Biochemist: The target is a DUF6881 domain-containing protein from Actinomycetes, possibly just one domain of it, and the binder is a nanobody.

The target sequence is: MKYIKVLWKHDFENEPVLIYSEIGDDGYESRKVEVYRDGRHDFADEGGSSSGSTVLGEKPVPDLQSIADQGEFSPELIDLEEFERVWSRAHR

The starting nanobody is: QLQLVESGGGLVQAGGSMRLSCAASRNISSWILGWHRQAPGKQRELVAKIIGEEPYYADSVKGRFTISRDNTKNTVYLQMNSLKVEDTAVYYCAAFDKDDLTPYWGQGTQVTVSS

What is the site like?

Structural biologist: It mixes hydrophobic target residues, including Trp8, Phe12 and Phe73, with charged ones such as Glu34 and Lys59. At the start, the binder's CDR3 covers much of it, with Lys98 pairing with target Glu34 and Leu101 resting on target Pro62 and Ile67. Numbering runs sequentially along each chain, without an antibody scheme. All structures and outcomes here are computed predictions, plausible but untested by experiment.

Biochemist: Would Y56K in CDR2, with F96I and T102W in CDR3, tighten or loosen the grip on the target?

Structural biologist: Neither, the predictions suggest. Binder Trp102 lies against target Lys59 and Pro62, which threonine only grazes, and hydrogen-bonds to the Pro60 backbone. The smaller binder Ile96 keeps target Gln70 but loses Phe73, so gains and losses may cancel. The starting nanobody remains our baseline, the design to beat.

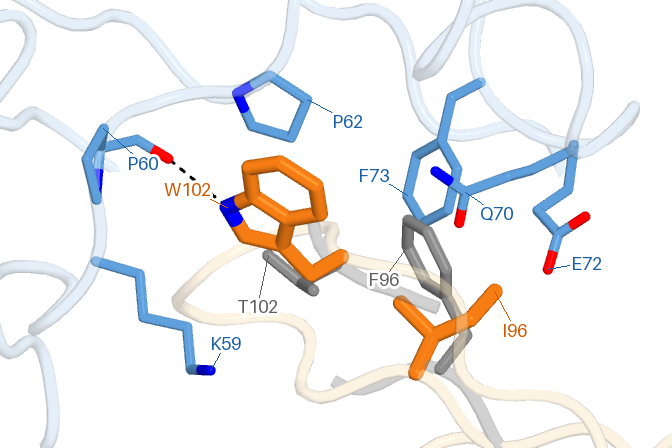
F96I and T102W near target Lys59, Pro62 and Phe73, with old side chains in gray, new ones in orange and target residues in blue. In every panel, a dashed line is a polar contact in that particular model; only those that persist from model to model count as bonds in the text.

Biochemist: Does combining Y56K and F96I with P103T in CDR3 make the association less stable?

Structural biologist: No, it is predicted to become far more stable. Binder Pro103 only brushes target Gln70, whereas Thr103 packs against it and hydrogen-bonds through both backbone and side chain. Threonine offers a hydroxyl and a backbone NH that proline lacks, which may help, though this edit is not isolated. Binder Lys56 also settles onto target Asp11 and Phe12, and binder Lys49 switches its salt bridge from target Glu72 to Asp11. All three edits enter the baseline.

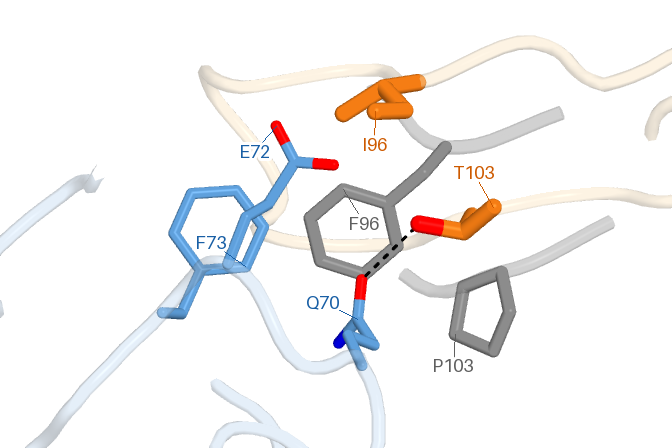
F96I and P103T with target Gln70, Glu72 and Phe73.

Biochemist: In terms of binding, is D99F in CDR3 an improvement or a regression?

Structural biologist: A large predicted regression. Binder Asp99 sits near the like-charged target Glu34, but also makes a backbone hydrogen bond to target Lys32. Phenylalanine keeps only the packing on target Val55, and neighboring binder Lys98 loses its salt bridge to Glu34. The aspartate, which stays, may help position this loop.

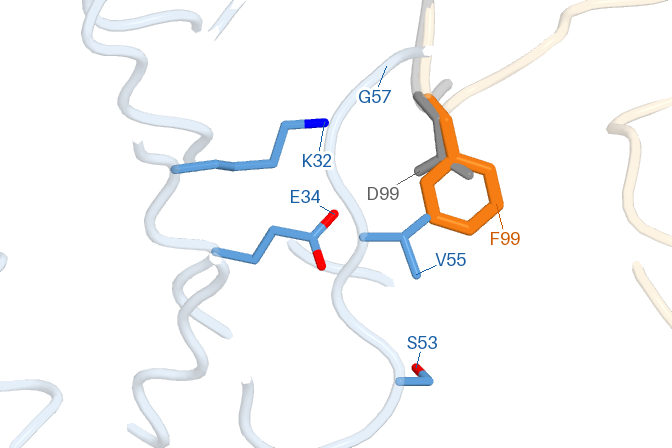
D99F with target Lys32, Glu34 and Val55.

Biochemist: Which better describes the design with E54D in CDR2 and L101M and T102H in CDR3, a stronger binder or a weaker one?

Structural biologist: A much weaker one, as modelled. Shortening binder Glu54 loses a hydrogen bond to the target's Glu13 backbone. Binder Met101 touches target Val6 in place of leucine's Ile67 and Phe73, while His102, like threonine, hardly engages the target. Either loss could matter, and none of the edits is kept.

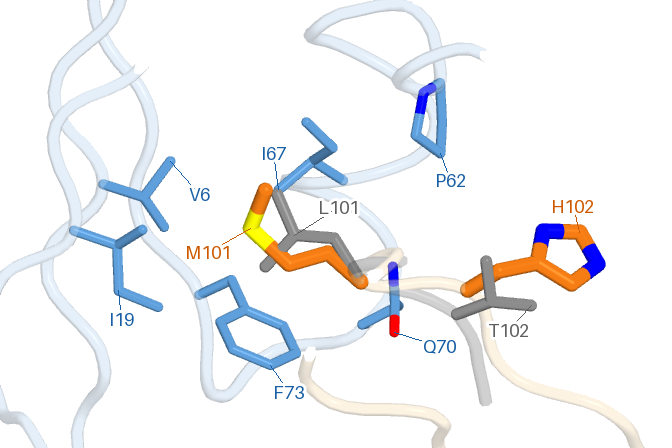
L101M and T102H with target Val6, Pro62, Ile67 and Phe73.

Biochemist: Is the design with I32L in CDR1 and K98R and Y104Q in CDR3 a stronger binder?

Structural biologist: No, it is expected to bind about as well. Binder Leu32 packs much as isoleucine does. Binder Arg98 preserves the salt bridge to target Glu34, adding another to Glu15 and a hydrogen bond to Ser53, but binder Gln104 gives up tyrosine's bond to target Lys59. The baseline stands.

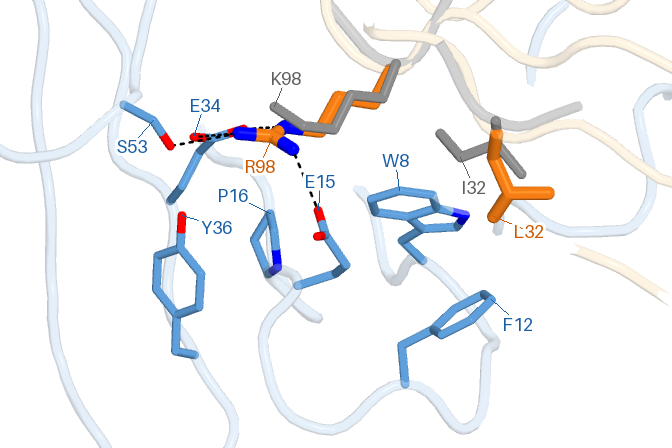
K98R and I32L with target Trp8, Phe12, Glu15 and Glu34.

Biochemist: Would K49T in CDR2, together with D99S and Y104N, tighten or loosen the grip?

Structural biologist: Loosen it greatly, by prediction, so they are dropped. In the baseline, binder Lys49, Asp99 and Tyr104 make polar contacts with target Asp11, Lys32 and Lys59, respectively. The edited nanobody cannot be placed reliably, so I cannot say which of these fail.

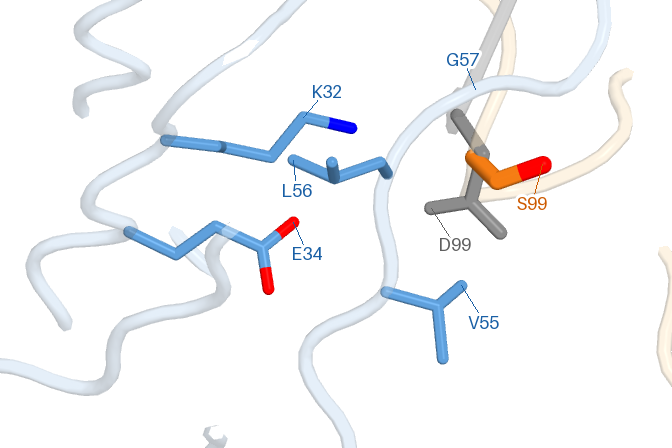
D99S with target Lys32, Glu34 and Val55.

Biochemist: Does I32E alone make the association less stable?

Structural biologist: No, the computed association becomes more stable. Binder Glu32 keeps isoleucine's contact with target Phe12, loses Trp8 and approaches the like-charged Glu72, which looks unfavorable. However, binder Lys49 regains its salt bridge to target Glu72, binder Ile96 packs on that residue, and binder Asp100 gains a hydrogen bond to the target's Lys59 backbone. The benefit may therefore be indirect. I32E joins the baseline.

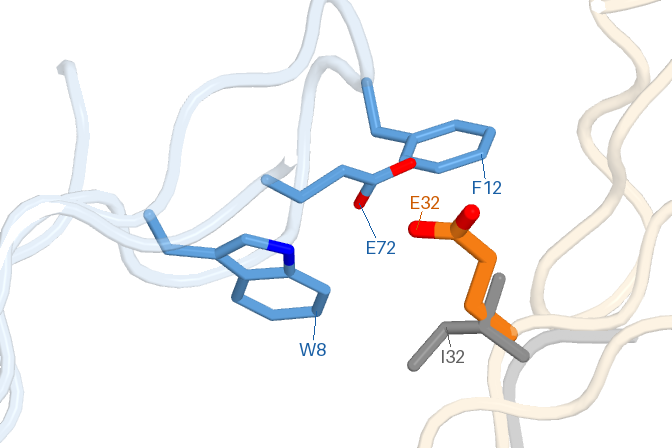
I32E with target Trp8, Phe12 and Glu72.

Biochemist: Is T102Y an improvement or a regression in binding?

Structural biologist: Neither; it is predicted to perform on par. The binder's new ring rests on target Lys59 and Pro62, where threonine only skims the surface. Extra packing here seems insufficient by itself, and the baseline keeps threonine.

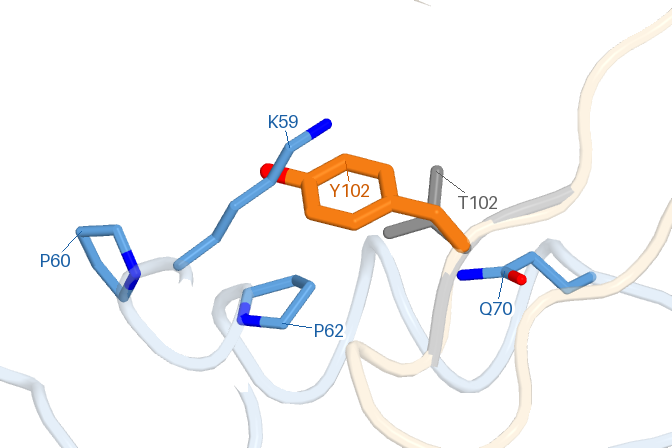
T102Y with target Lys59 and Pro62.

Biochemist: Do E32R, K56N and K98W together give a stronger binder or a weaker one?

Structural biologist: A far weaker one in the predictions. The edits reverse the charge at binder position 32 and remove the lysines that meet target Asp11 and Glu34. Tryptophan cannot replace a salt bridge, but no trustworthy bound arrangement emerges, so the cause stays uncertain. The baseline is unchanged.

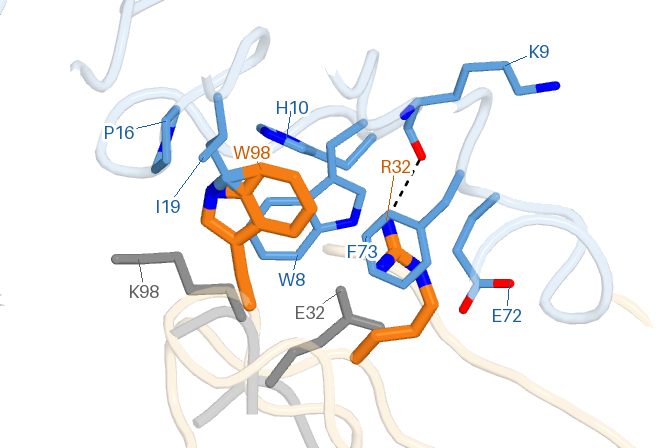
K98W and E32R with target Trp8, Pro16 and Glu72.

Biochemist: Is the Y104L design a stronger binder?

Structural biologist: No, its modelled binding is about the same. In this baseline, binder Tyr104 only brushes target Lys59, and leucine finds no lasting partner, so there is apparently little to lose. Tyrosine stays.

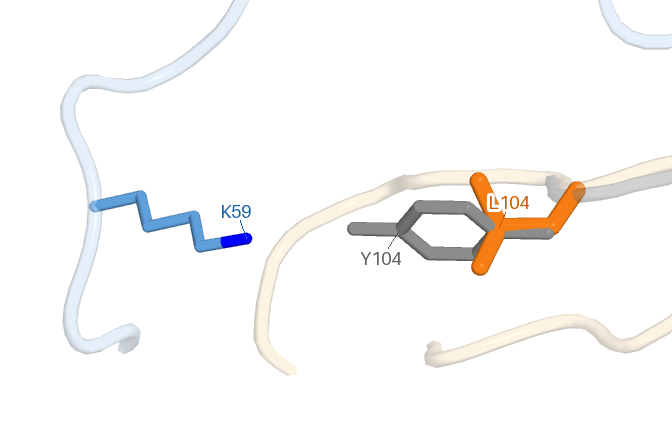
Y104L with target Lys59.

Biochemist: Would K98I tighten or loosen the grip?

Structural biologist: Loosen it sharply, according to the prediction. Binder Lys98 lies against target Trp8 and Pro16 and pairs its charge with Glu34. Isoleucine packs on target Trp8 and Phe73 but cannot form that pair, and binder Lys49 loses its salt bridges too. This spot seems to need a positive tip as well as a hydrocarbon stem, and lysine is retained.

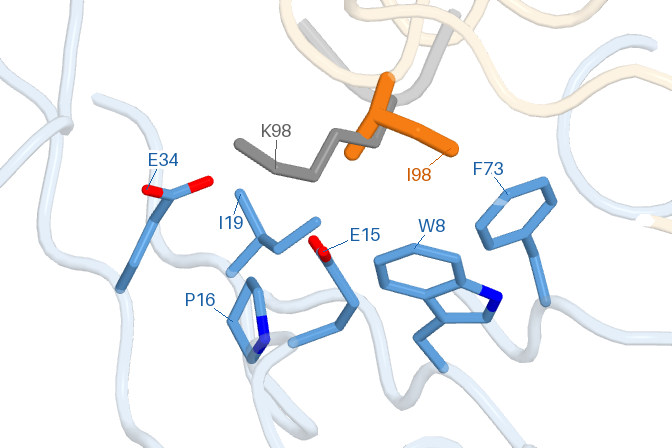
K98I with target Trp8, Pro16, Glu34 and Phe73.

Biochemist: Does K98M with D100Y, also in CDR3, make the association less stable?

Structural biologist: Yes, it is predicted to be far less stable. Binder Met98 resembles lysine in shape but has no charge for target Glu34. Binder Tyr100 trades aspartate's hydrogen bonds to the target's Glu58 and Lys59 backbone for packing, and binder Asp99 loses its bond to target Lys32. Nonpolar contact seems a poor substitute for these polar links. Neither edit is kept.

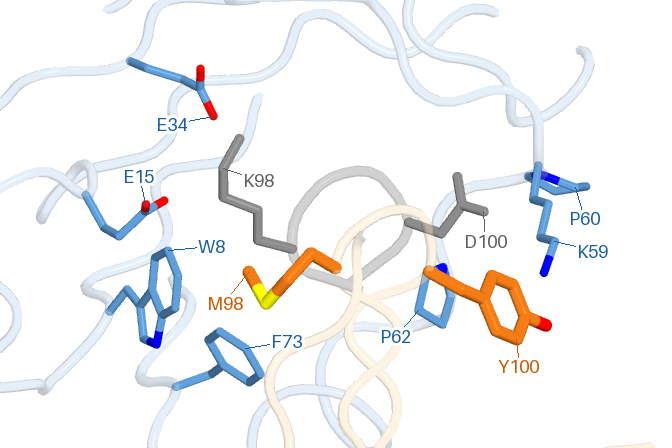
K98M and D100Y with target Trp8, Glu34, Lys59 and Pro60.

Biochemist: For binding, is I50L in CDR2 with D99Y and L101K an improvement or a regression?

Structural biologist: A large computed regression, with no dependable placement to inspect. Binder Ile50 hardly touches the target in the baseline. I suspect the loss of binder Asp99, or the charge introduced where binder Leu101 nestles among target Val6, Ile67 and Phe73. The baseline holds.

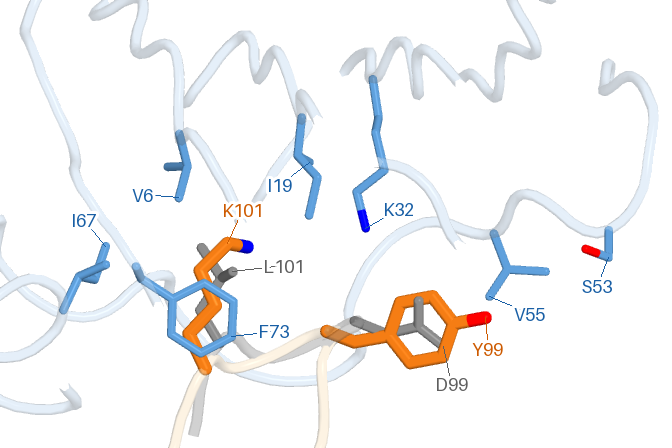
L101K and D99Y with target Val6, Lys32, Val55, Ile67 and Phe73.

Biochemist: Which better describes the E54D and T102R design, stronger than the baseline or weaker?

Structural biologist: Stronger, as predicted. Unlike threonine, binder Arg102 packs along target Lys59 and Pro62 and hydrogen-bonds to the Pro60 backbone, despite the positive charge of Lys59. Binder Asp54 keeps target Phe12 and withdraws from Glu13, shedding a hydrogen bond but also a likely repulsion. Either edit could supply the gain, and both are carried forward.

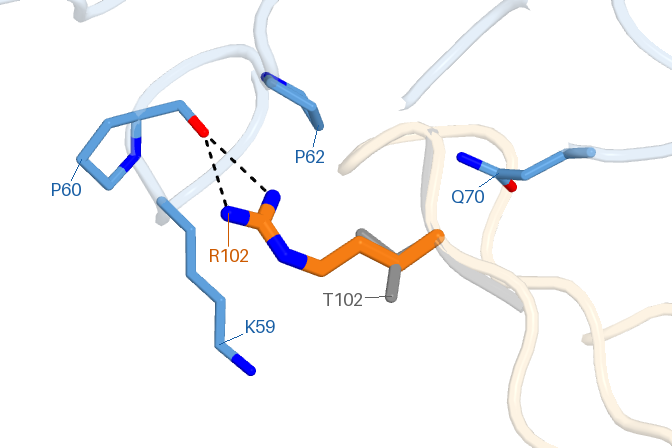
T102R with target Lys59, Pro60 and Pro62.

Biochemist: Is the design with D100E and Y104R a stronger binder?

Structural biologist: No, it is expected to be much weaker. Binder Glu100 preserves aspartate's hydrogen bonds to the target backbone, while binder Arg104 loses tyrosine's bond to target Lys59. Since other replacements at 104 are tolerated, the contacts do not readily explain so large a drop. Both edits are set aside.

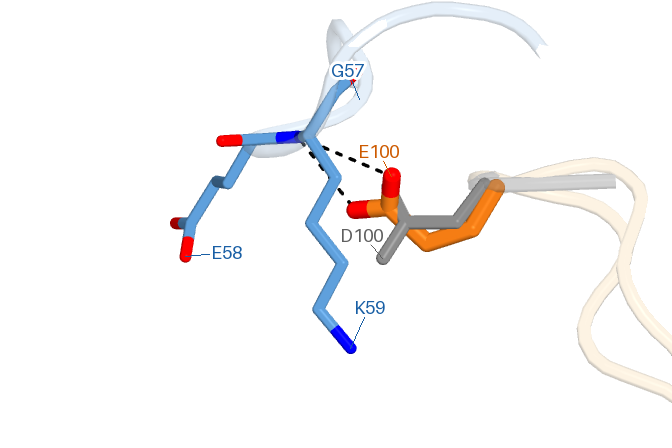
D100E with target Gly57, Glu58 and Lys59.

Biochemist: Would I51F, D54G and K56T, all in CDR2, tighten or loosen the grip?

Structural biologist: Loosen it greatly, as modelled. Binder Phe51 meets target Trp8, Phe12 and Glu15 just as isoleucine does. But binder Gly54 scarcely reaches Phe12, binder Thr56 loses lysine's hold on target Asp11 and Phe12, and binder Lys49 no longer pairs with Asp11. Shorter side chains may leave this target loop poorly held. The baseline stays.

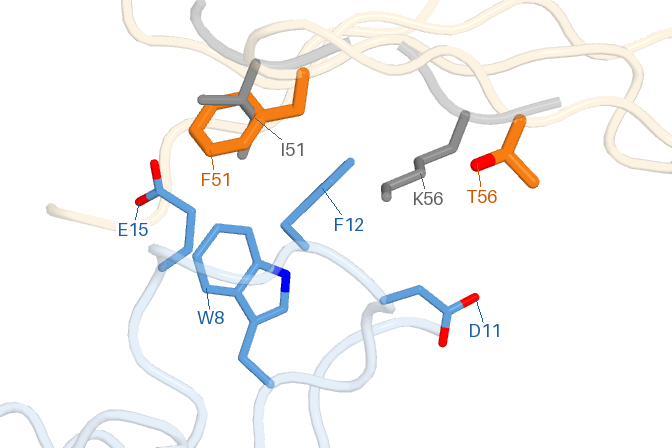
I51F and K56T with target Trp8, Asp11, Phe12 and Glu15.

Biochemist: Does T103Y make the association less stable?

Structural biologist: Yes, predicted stability falls steeply, so threonine stays. Binder Thr103 packs and hydrogen-bonds against target Gln70. Tyrosine also has a hydroxyl, but at the end of a bulky ring that may not fit. That remains an inference, because this design has no reliable bound structure.

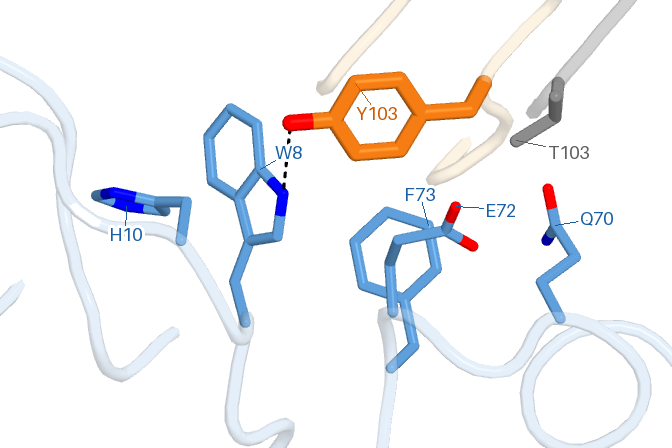
T103Y with target Gln70, Glu72 and Phe73.

Biochemist: Which design comes out best overall?

Structural biologist: The one carrying I32E, E54D, Y56K, F96I, T102R and P103T. It has a confidently modelled interface and is predicted to bind far better than the start.

Its sequence is: QLQLVESGGGLVQAGGSMRLSCAASRNISSWELGWHRQAPGKQRELVAKIIGEDPKYADSVKGRFTISRDNTKNTVYLQMNSLKVEDTAVYYCAAIDKDDLRTYWGQGTQVTVSS

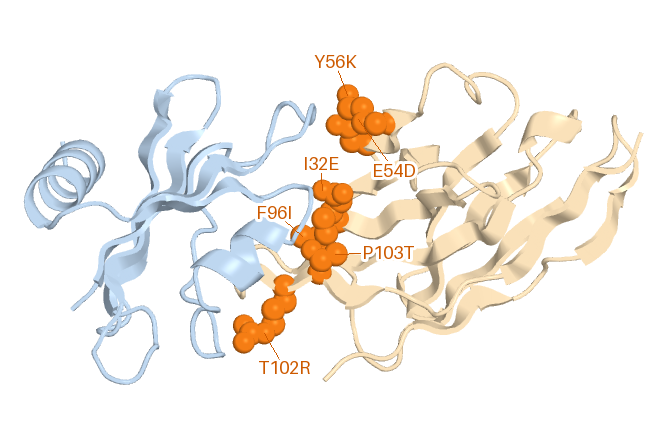
The whole final complex, with the target in pale blue, the binder in pale orange and side chains that differ from the start as orange spheres.

Biochemist: So what does this target want from a binder?

Structural biologist: The predictions favor a CDR3 that combines polar anchors with close packing. They prefer a long, positive side chain at binder position 98 for target Trp8 and Glu34, aspartate at 99 near target Lys32, and a small hydrogen-bonding threonine at 103 for target Gln70. With support only from combined edits, they also favor aspartate at 100 against the target backbone, leucine at 101 in the hydrophobic patch, and arginine at 102 together with aspartate at 54.

Outside CDR3, they favor glutamate at binder position 32 and lysines at 49 and 56 around target Asp11 and Phe12. Binder position 104 seems more forgiving. They argue against removing the charge at 98, placing aromatic rings at 99 or 103, or trimming the CDR2 side chains that hold the target loop.